# Mutating a minibinder against a putative Caldisphaera transcriptional regulator

The target was a putative transcriptional regulator from Caldisphaera.

Target sequence: MSQDKCELTQNLWEKLAKKWTLAVVYNLGKSNGSGFNELKNNIGNISPSSLVERLTELESMGIIKREVIPNKPPRVLYKLTKKGEELYNILDQLVSWYLKNSEVIIGNKEIA

Starting binder: SKELLMQALIYLAEYAMATGDEEKEEKYLSVMREVEEEDEEEDEEDEEFEERIDEVKSDFENMAKKYSESSNESFRKLIKAFLN

Every structure and binding effect described here was computed, and nothing was measured.

## Round 1: R33->G + E36->Y

With R33->G + E36->Y, predicted binding was weaker, so the starting design remained the parent. Both positions lay in the binder's second helix. R33 had formed a salt bridge with target E53, and E36 had hydrogen-bonded to target S49, including its backbone. Glycine made no lasting contact, while tyrosine rested against target S47 and P48 without those bonds. Losing the polar contacts may have hurt, as may glycine's tendency to loosen a helix.

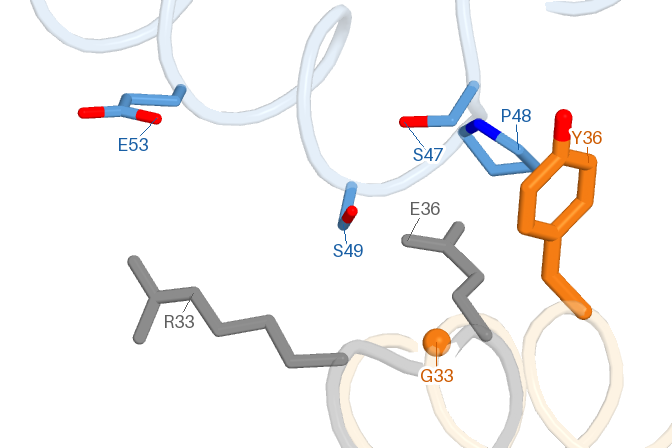
E36->Y and R33->G near target S47, P48, S49 and E53, with old side chains in gray, new ones in orange and target residues in blue. These views use one predicted model apiece and draw its polar contacts as dashes; the text goes by what most predictions agree on, which may be fewer bonds.

## Round 2: E25->F

E25->F left predicted binding about the same and was not kept. In the second helix, E25 had paired with target R66. Phenylalanine gave up that salt bridge and lay against target V52, which binder M17 stopped touching. The new hydrophobic contact may have roughly paid for what was lost.

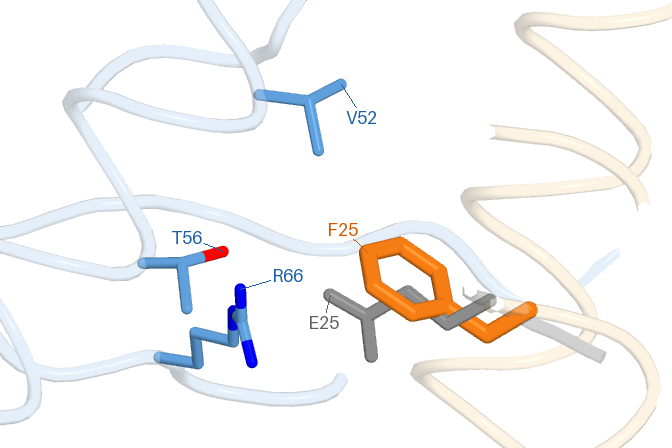
E25->F with target V52, T56 and R66.

## Round 3: M17->L

The M17->L design was predicted to bind more tightly and became the parent. From the first helix, methionine had touched target V52 and R66, whereas leucine kept only R66. Other contacts along that helix changed too: binder Q7 gained a hydrogen bond to target N37, and binder Y11 met target P73 and hydrogen-bonded to R75. Although a few nonpolar contacts disappeared, the shorter, branched leucine may have let the helix settle more favorably.

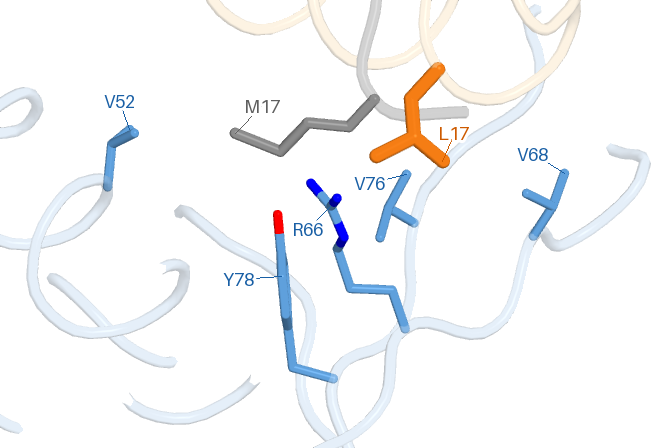
M17->L among target V52, R66, V68, V76 and Y78.

## Round 4: Q7->N + I10->L + E25->K + F75->I

Predicted binding was far weaker after Q7->N + I10->L + E25->K + F75->I, and the set was dropped. Asparagine, shorter than glutamine, lost the hydrogen bond to target N37. Lysine replaced the salt bridge to target R66 with a glancing contact on T56, putting a positive charge near that arginine. Binder Y11 also lost its hold on target P73 and R75.

The hydrophobic swaps looked milder. L10 kept target F36 and added P48, and I75, in the fourth helix, still touched target P73. The polar losses were plausible causes, though no single mutation could be blamed.

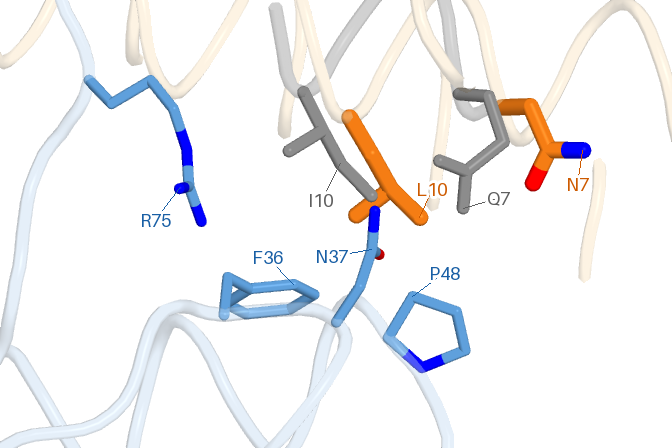
I10->L and Q7->N with target F36, N37, P48 and R75.

## Round 5: Y11->V + A18->M + L29->F + Y67->M

Y11->V + A18->M + L29->F + Y67->M made predicted binding much weaker, leaving the parent unchanged. Valine still reached target P73 but had neither the length nor the hydroxyl to engage R75 as tyrosine had. Binder E14 also lost its hydrogen bond to the backbone of target V76.

M18 kept alanine's contacts with target V68 and P74, and F29 stayed on target V52. M67, in a binder loop, added target P74 to K72 and P73. Nonpolar contact therefore largely survived, suggesting that lost hydrogen bonds or extra bulk mattered more.

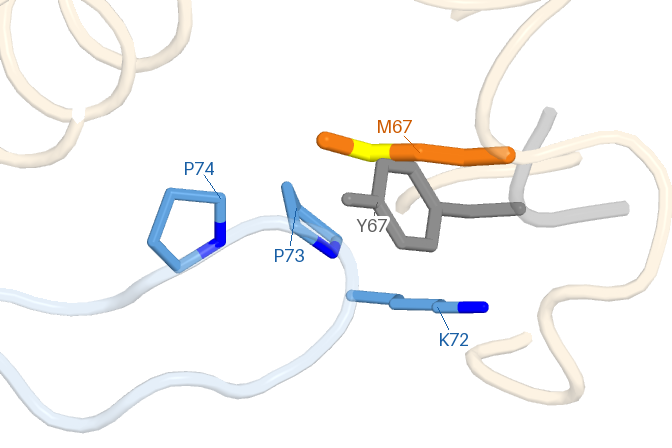
Y67->M beside target K72, P73 and P74.

## Round 6: R33->K

R33->K made no real difference to predicted binding and was set aside. In this parent, arginine only grazed target S49, while lysine formed a salt bridge with target E53. Exposed charge pairs compete with water, which may be why the new one brought no clear benefit.

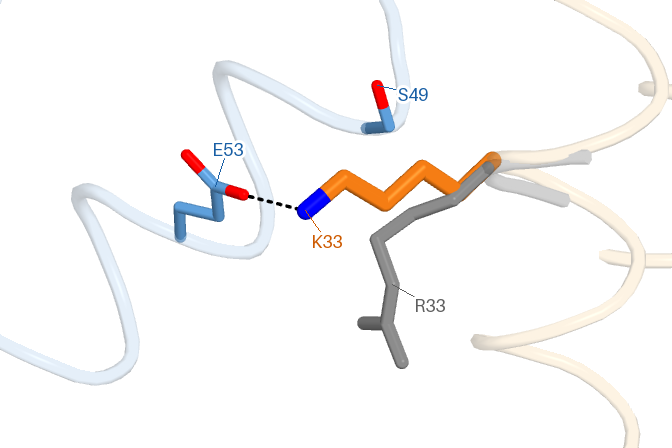
R33->K with target S49 and E53.

## Round 7: Y67->F + F75->N

The design carrying Y67->F + F75->N was predicted to bind more weakly and was discarded. F67 retained target K72 and P73 and added P74. At binder position 75, however, a ring that had covered target P73 became a small polar group that just brushed K72. Binder Y11 lost P73 and R75 as well. Proline offers a nonpolar surface, so uncovering it was a plausible cost, although neither mutation was tested alone.

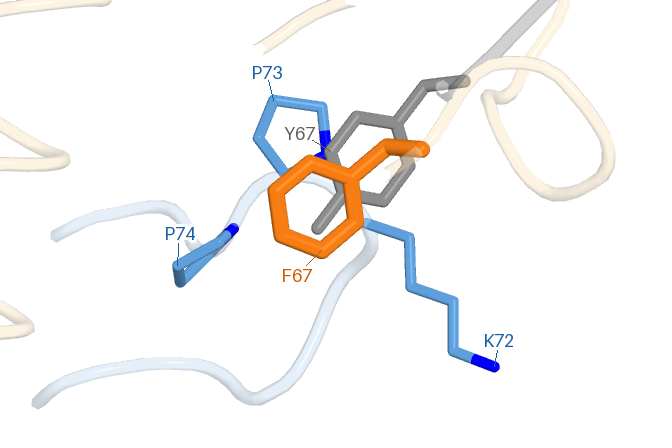
Y67->F beside target K72, P73 and P74.

## Round 8: E25->T

On its own, E25->T weakened predicted binding, so E25 stayed. Threonine lost the salt bridge to target R66 and, unlike phenylalanine in round 2, offered no replacement contact. Binder Q7 and Y11 also lost their hydrogen bonds, and contacts gained elsewhere did not compensate. Together, the two single substitutions suggested that this position needed to reach the target, whether by charge or by hydrophobic bulk.

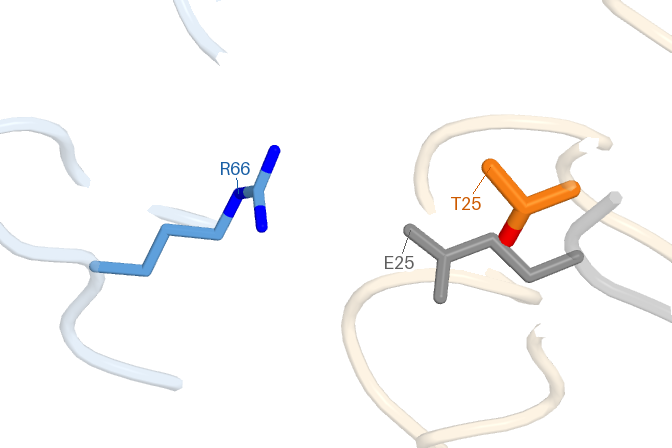
E25->T near target R66.

## Round 9: L29->I + E36->D

Predicted binding was stronger with L29->I + E36->D, and both passed into the new parent. Isoleucine touched target V52 as leucine had. Aspartate dropped glutamate's hydrogen bond to target S47 but kept those to S49, including the backbone bond. S49 sits near the start of a target helix, where exposed backbone NH groups suit a carboxylate.

Binder M32 also moved from target S49 to V52, binder R33 paired with target E53, and binder E14 added contact with target R75. The pair may have seated the binder better, but their shares could not be separated.

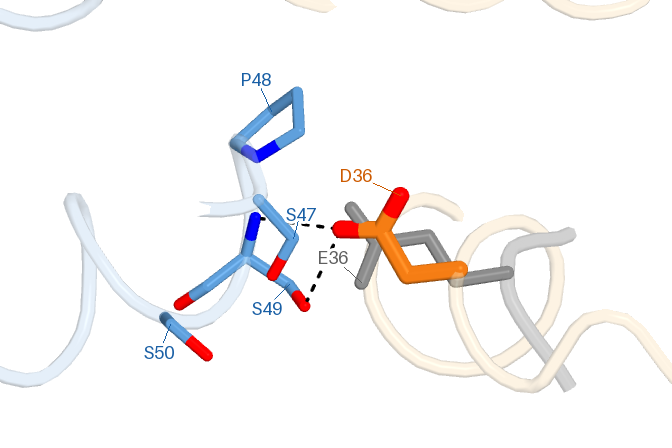
E36->D with target S47, P48, S49 and S50.

## Round 10: N72->D + K80->R

After N72->D + K80->R, predicted binding was essentially unchanged, and neither was retained. Binder N72, in a loop, had skimmed target K72, and aspartate formed a salt bridge with target R75. Position 80, in the fourth helix, made no persistent contact with either side chain. As in round 6, an added charge pair did not bring a gain.

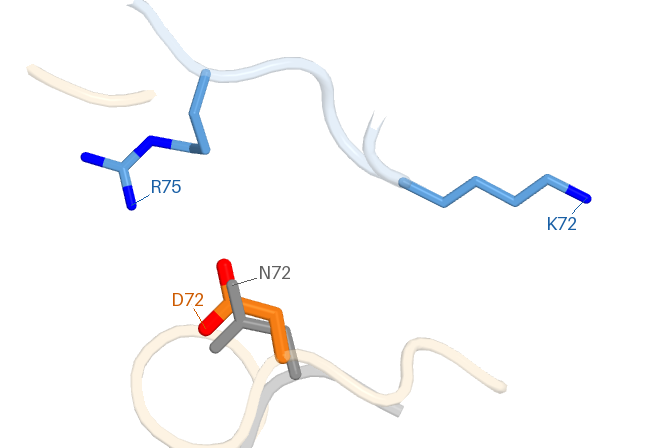
N72->D with target K72 and R75.

## Round 11: A13->H + I29->A + R33->K + N72->D

A13->H + I29->A + R33->K + N72->D strengthened predicted binding, and this design took over as parent. In the first helix, histidine reached target V52, which A13 had not. Meanwhile, shrinking position 29 to alanine left it only faintly touching that valine. K33 kept the salt bridge to target E53 and added contact with S49. Binder D72 lay only loosely against target K72 and R75.

R33->K and N72->D had both appeared in neutral rounds, which hinted that handing V52 from position 29 to position 13 helped. Those earlier parents differed, though, so the credit belonged to the set.

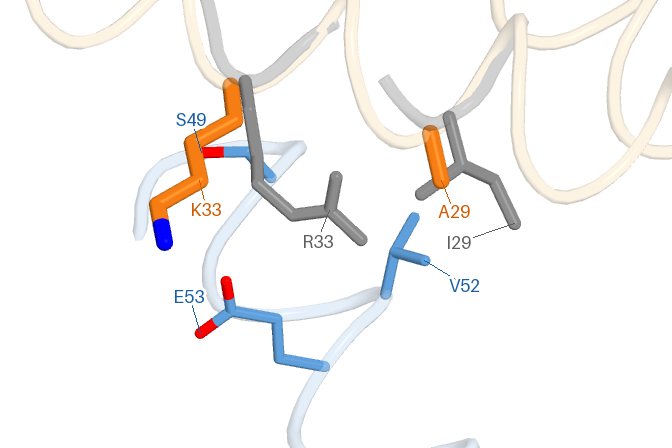
R33->K and I29->A with target S49, V52 and E53.

## Round 12: L17->F + D36->M + Y67->F + D72->A

Predicted binding held roughly level with L17->F + D36->M + Y67->F + D72->A, so the parent stood. F17 added target V68 to leucine's R66 and V76, and F67 again added target P74. Methionine surrendered the hydrogen bonds to target S49 for contact with S47, while A72 remained marginal near target K72. Binder H13 also left target V52. Broader aromatic contact may have offset these losses.

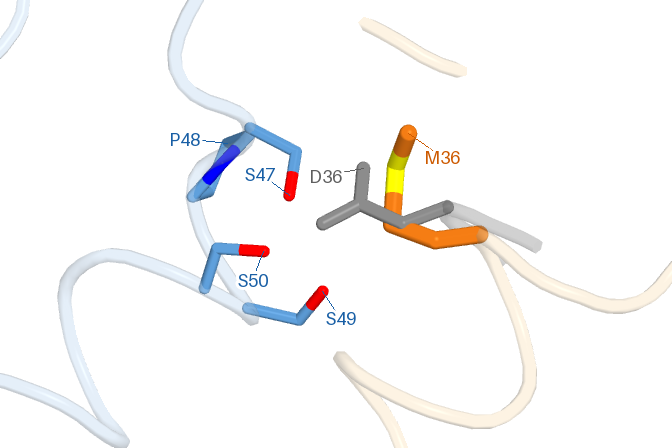
D36->M with target S47, P48, S49 and S50.

## Round 13: E51->A + R76->K

E51->A + R76->K had no appreciable effect on predicted binding and was not adopted. These positions, in the binder's third and fourth helices, had no stable contact with the target before or after, consistent with the flat result.

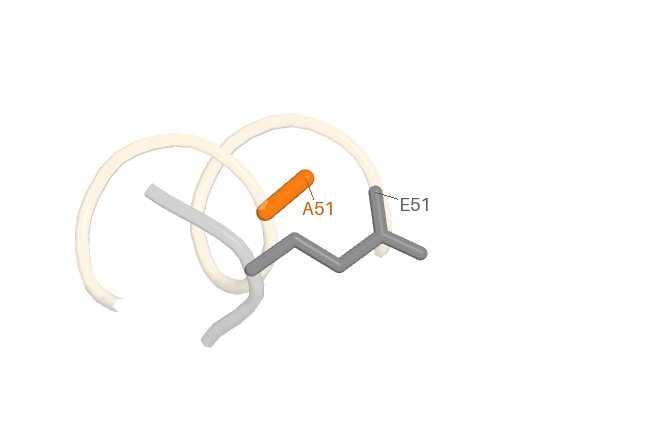
E51->A, with no target residue close enough to be drawn.

## Round 14: E14->N + E25->P + A29->F + M32->Q

With E14->N + E25->P + A29->F + M32->Q, the binder was predicted to bind far more weakly, and the parent was kept. E14 had formed a salt bridge with target R75 and a hydrogen bond to the backbone of V76. The shorter, neutral asparagine only grazed P74 and V76. Proline removed the salt bridge to target R66 and may have distorted the second helix.

Glutamine loosened methionine's nonpolar contact with target P48 and V52, while bulky F29 pressed against V52 and E53. The binder shifted on the target, and its Q7 and Y11 lost their hydrogen bonds. Any of these mutations could have contributed.

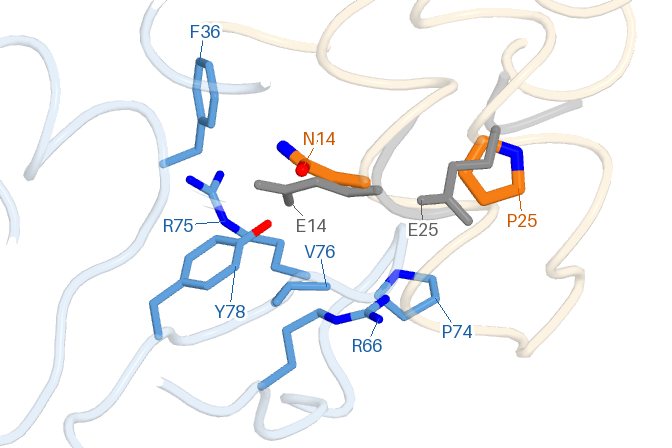
E14->N and E25->P with target F36, R66, P74, R75, V76 and Y78.

## Round 15: M6->I

Predicted binding hardly moved with M6->I, which was not carried forward. Both side chains lay against target P48 from early in the first helix, and binder M32 picked up target S49. Either hydrophobic shape seemed adequate for this proline.

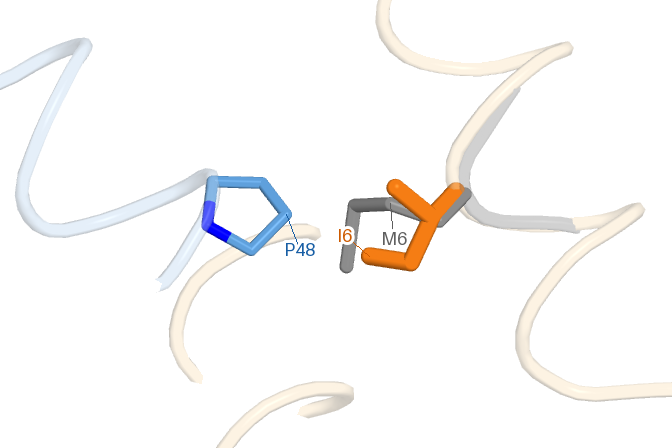
M6->I against target P48.

## Round 16: D43->E

The D43->E design was predicted to bind about as tightly as the parent, which stayed in place. The mutation lengthened an acidic side chain in a binder loop, and neither version engaged the target.

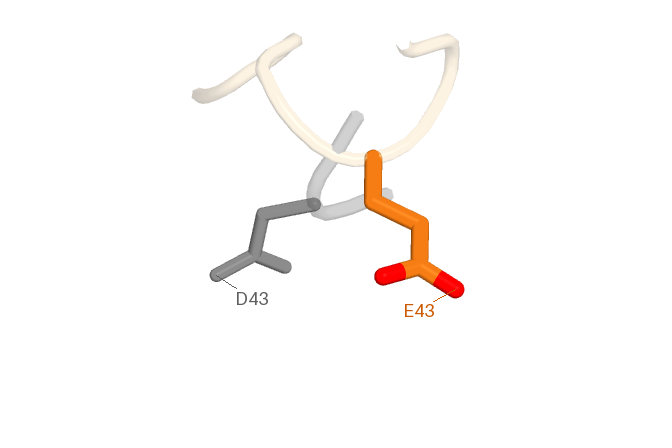
D43->E, with no target residue near enough to be shown.

## What this target wants from a binder

The best design came from round 11 and carried A13->H + M17->L + L29->A + R33->K + E36->D + N72->D. Its modelled interface was confident, and its predicted binding was far stronger than that of the starting design.

Final binder: SKELLMQALIYLHEYALATGDEEKEEKYASVMKEVDEEDEEEDEEDEEFEERIDEVKSDFENMAKKYSESSDESFRKLIKAFLN

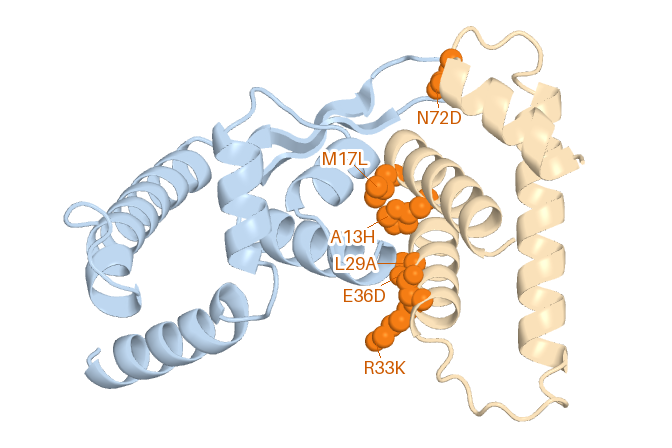
The whole final complex, with the target in pale blue, the binder in pale orange and side chains that differ from the start as orange spheres.

The predictions favored a first helix combining polar and nonpolar contacts. Binder E14 supplied an acid for target R75 and the V76 backbone, Y11 a ring and hydroxyl for P73 and R75, and Q7 an amide long enough for N37. Leucine beat methionine at position 17, while hydrophobic residues at 6 and 10 covered target P48 and F36.

On the second helix, they favored an acid at 25 for target R66, though phenylalanine was tolerated, and a base at 33 for target E53. An acid at 36 suited target S49, although methionine passed alongside other changes. Binder M32 and H13 covered target V52, with only alanine at 29. The target's K72, P73 and P74 loop drew largely nonpolar cover from binder Y15, A18, M63, Y67 and F75.

The predictions disfavored threonine at 25 and combinations that shortened Q7, Y11 or E14, put glycine or proline in the second helix, placed phenylalanine at 29, or made position 32 or 75 polar. Extra salt bridges from 33 or 72 earned little by themselves, as did changes away from the interface.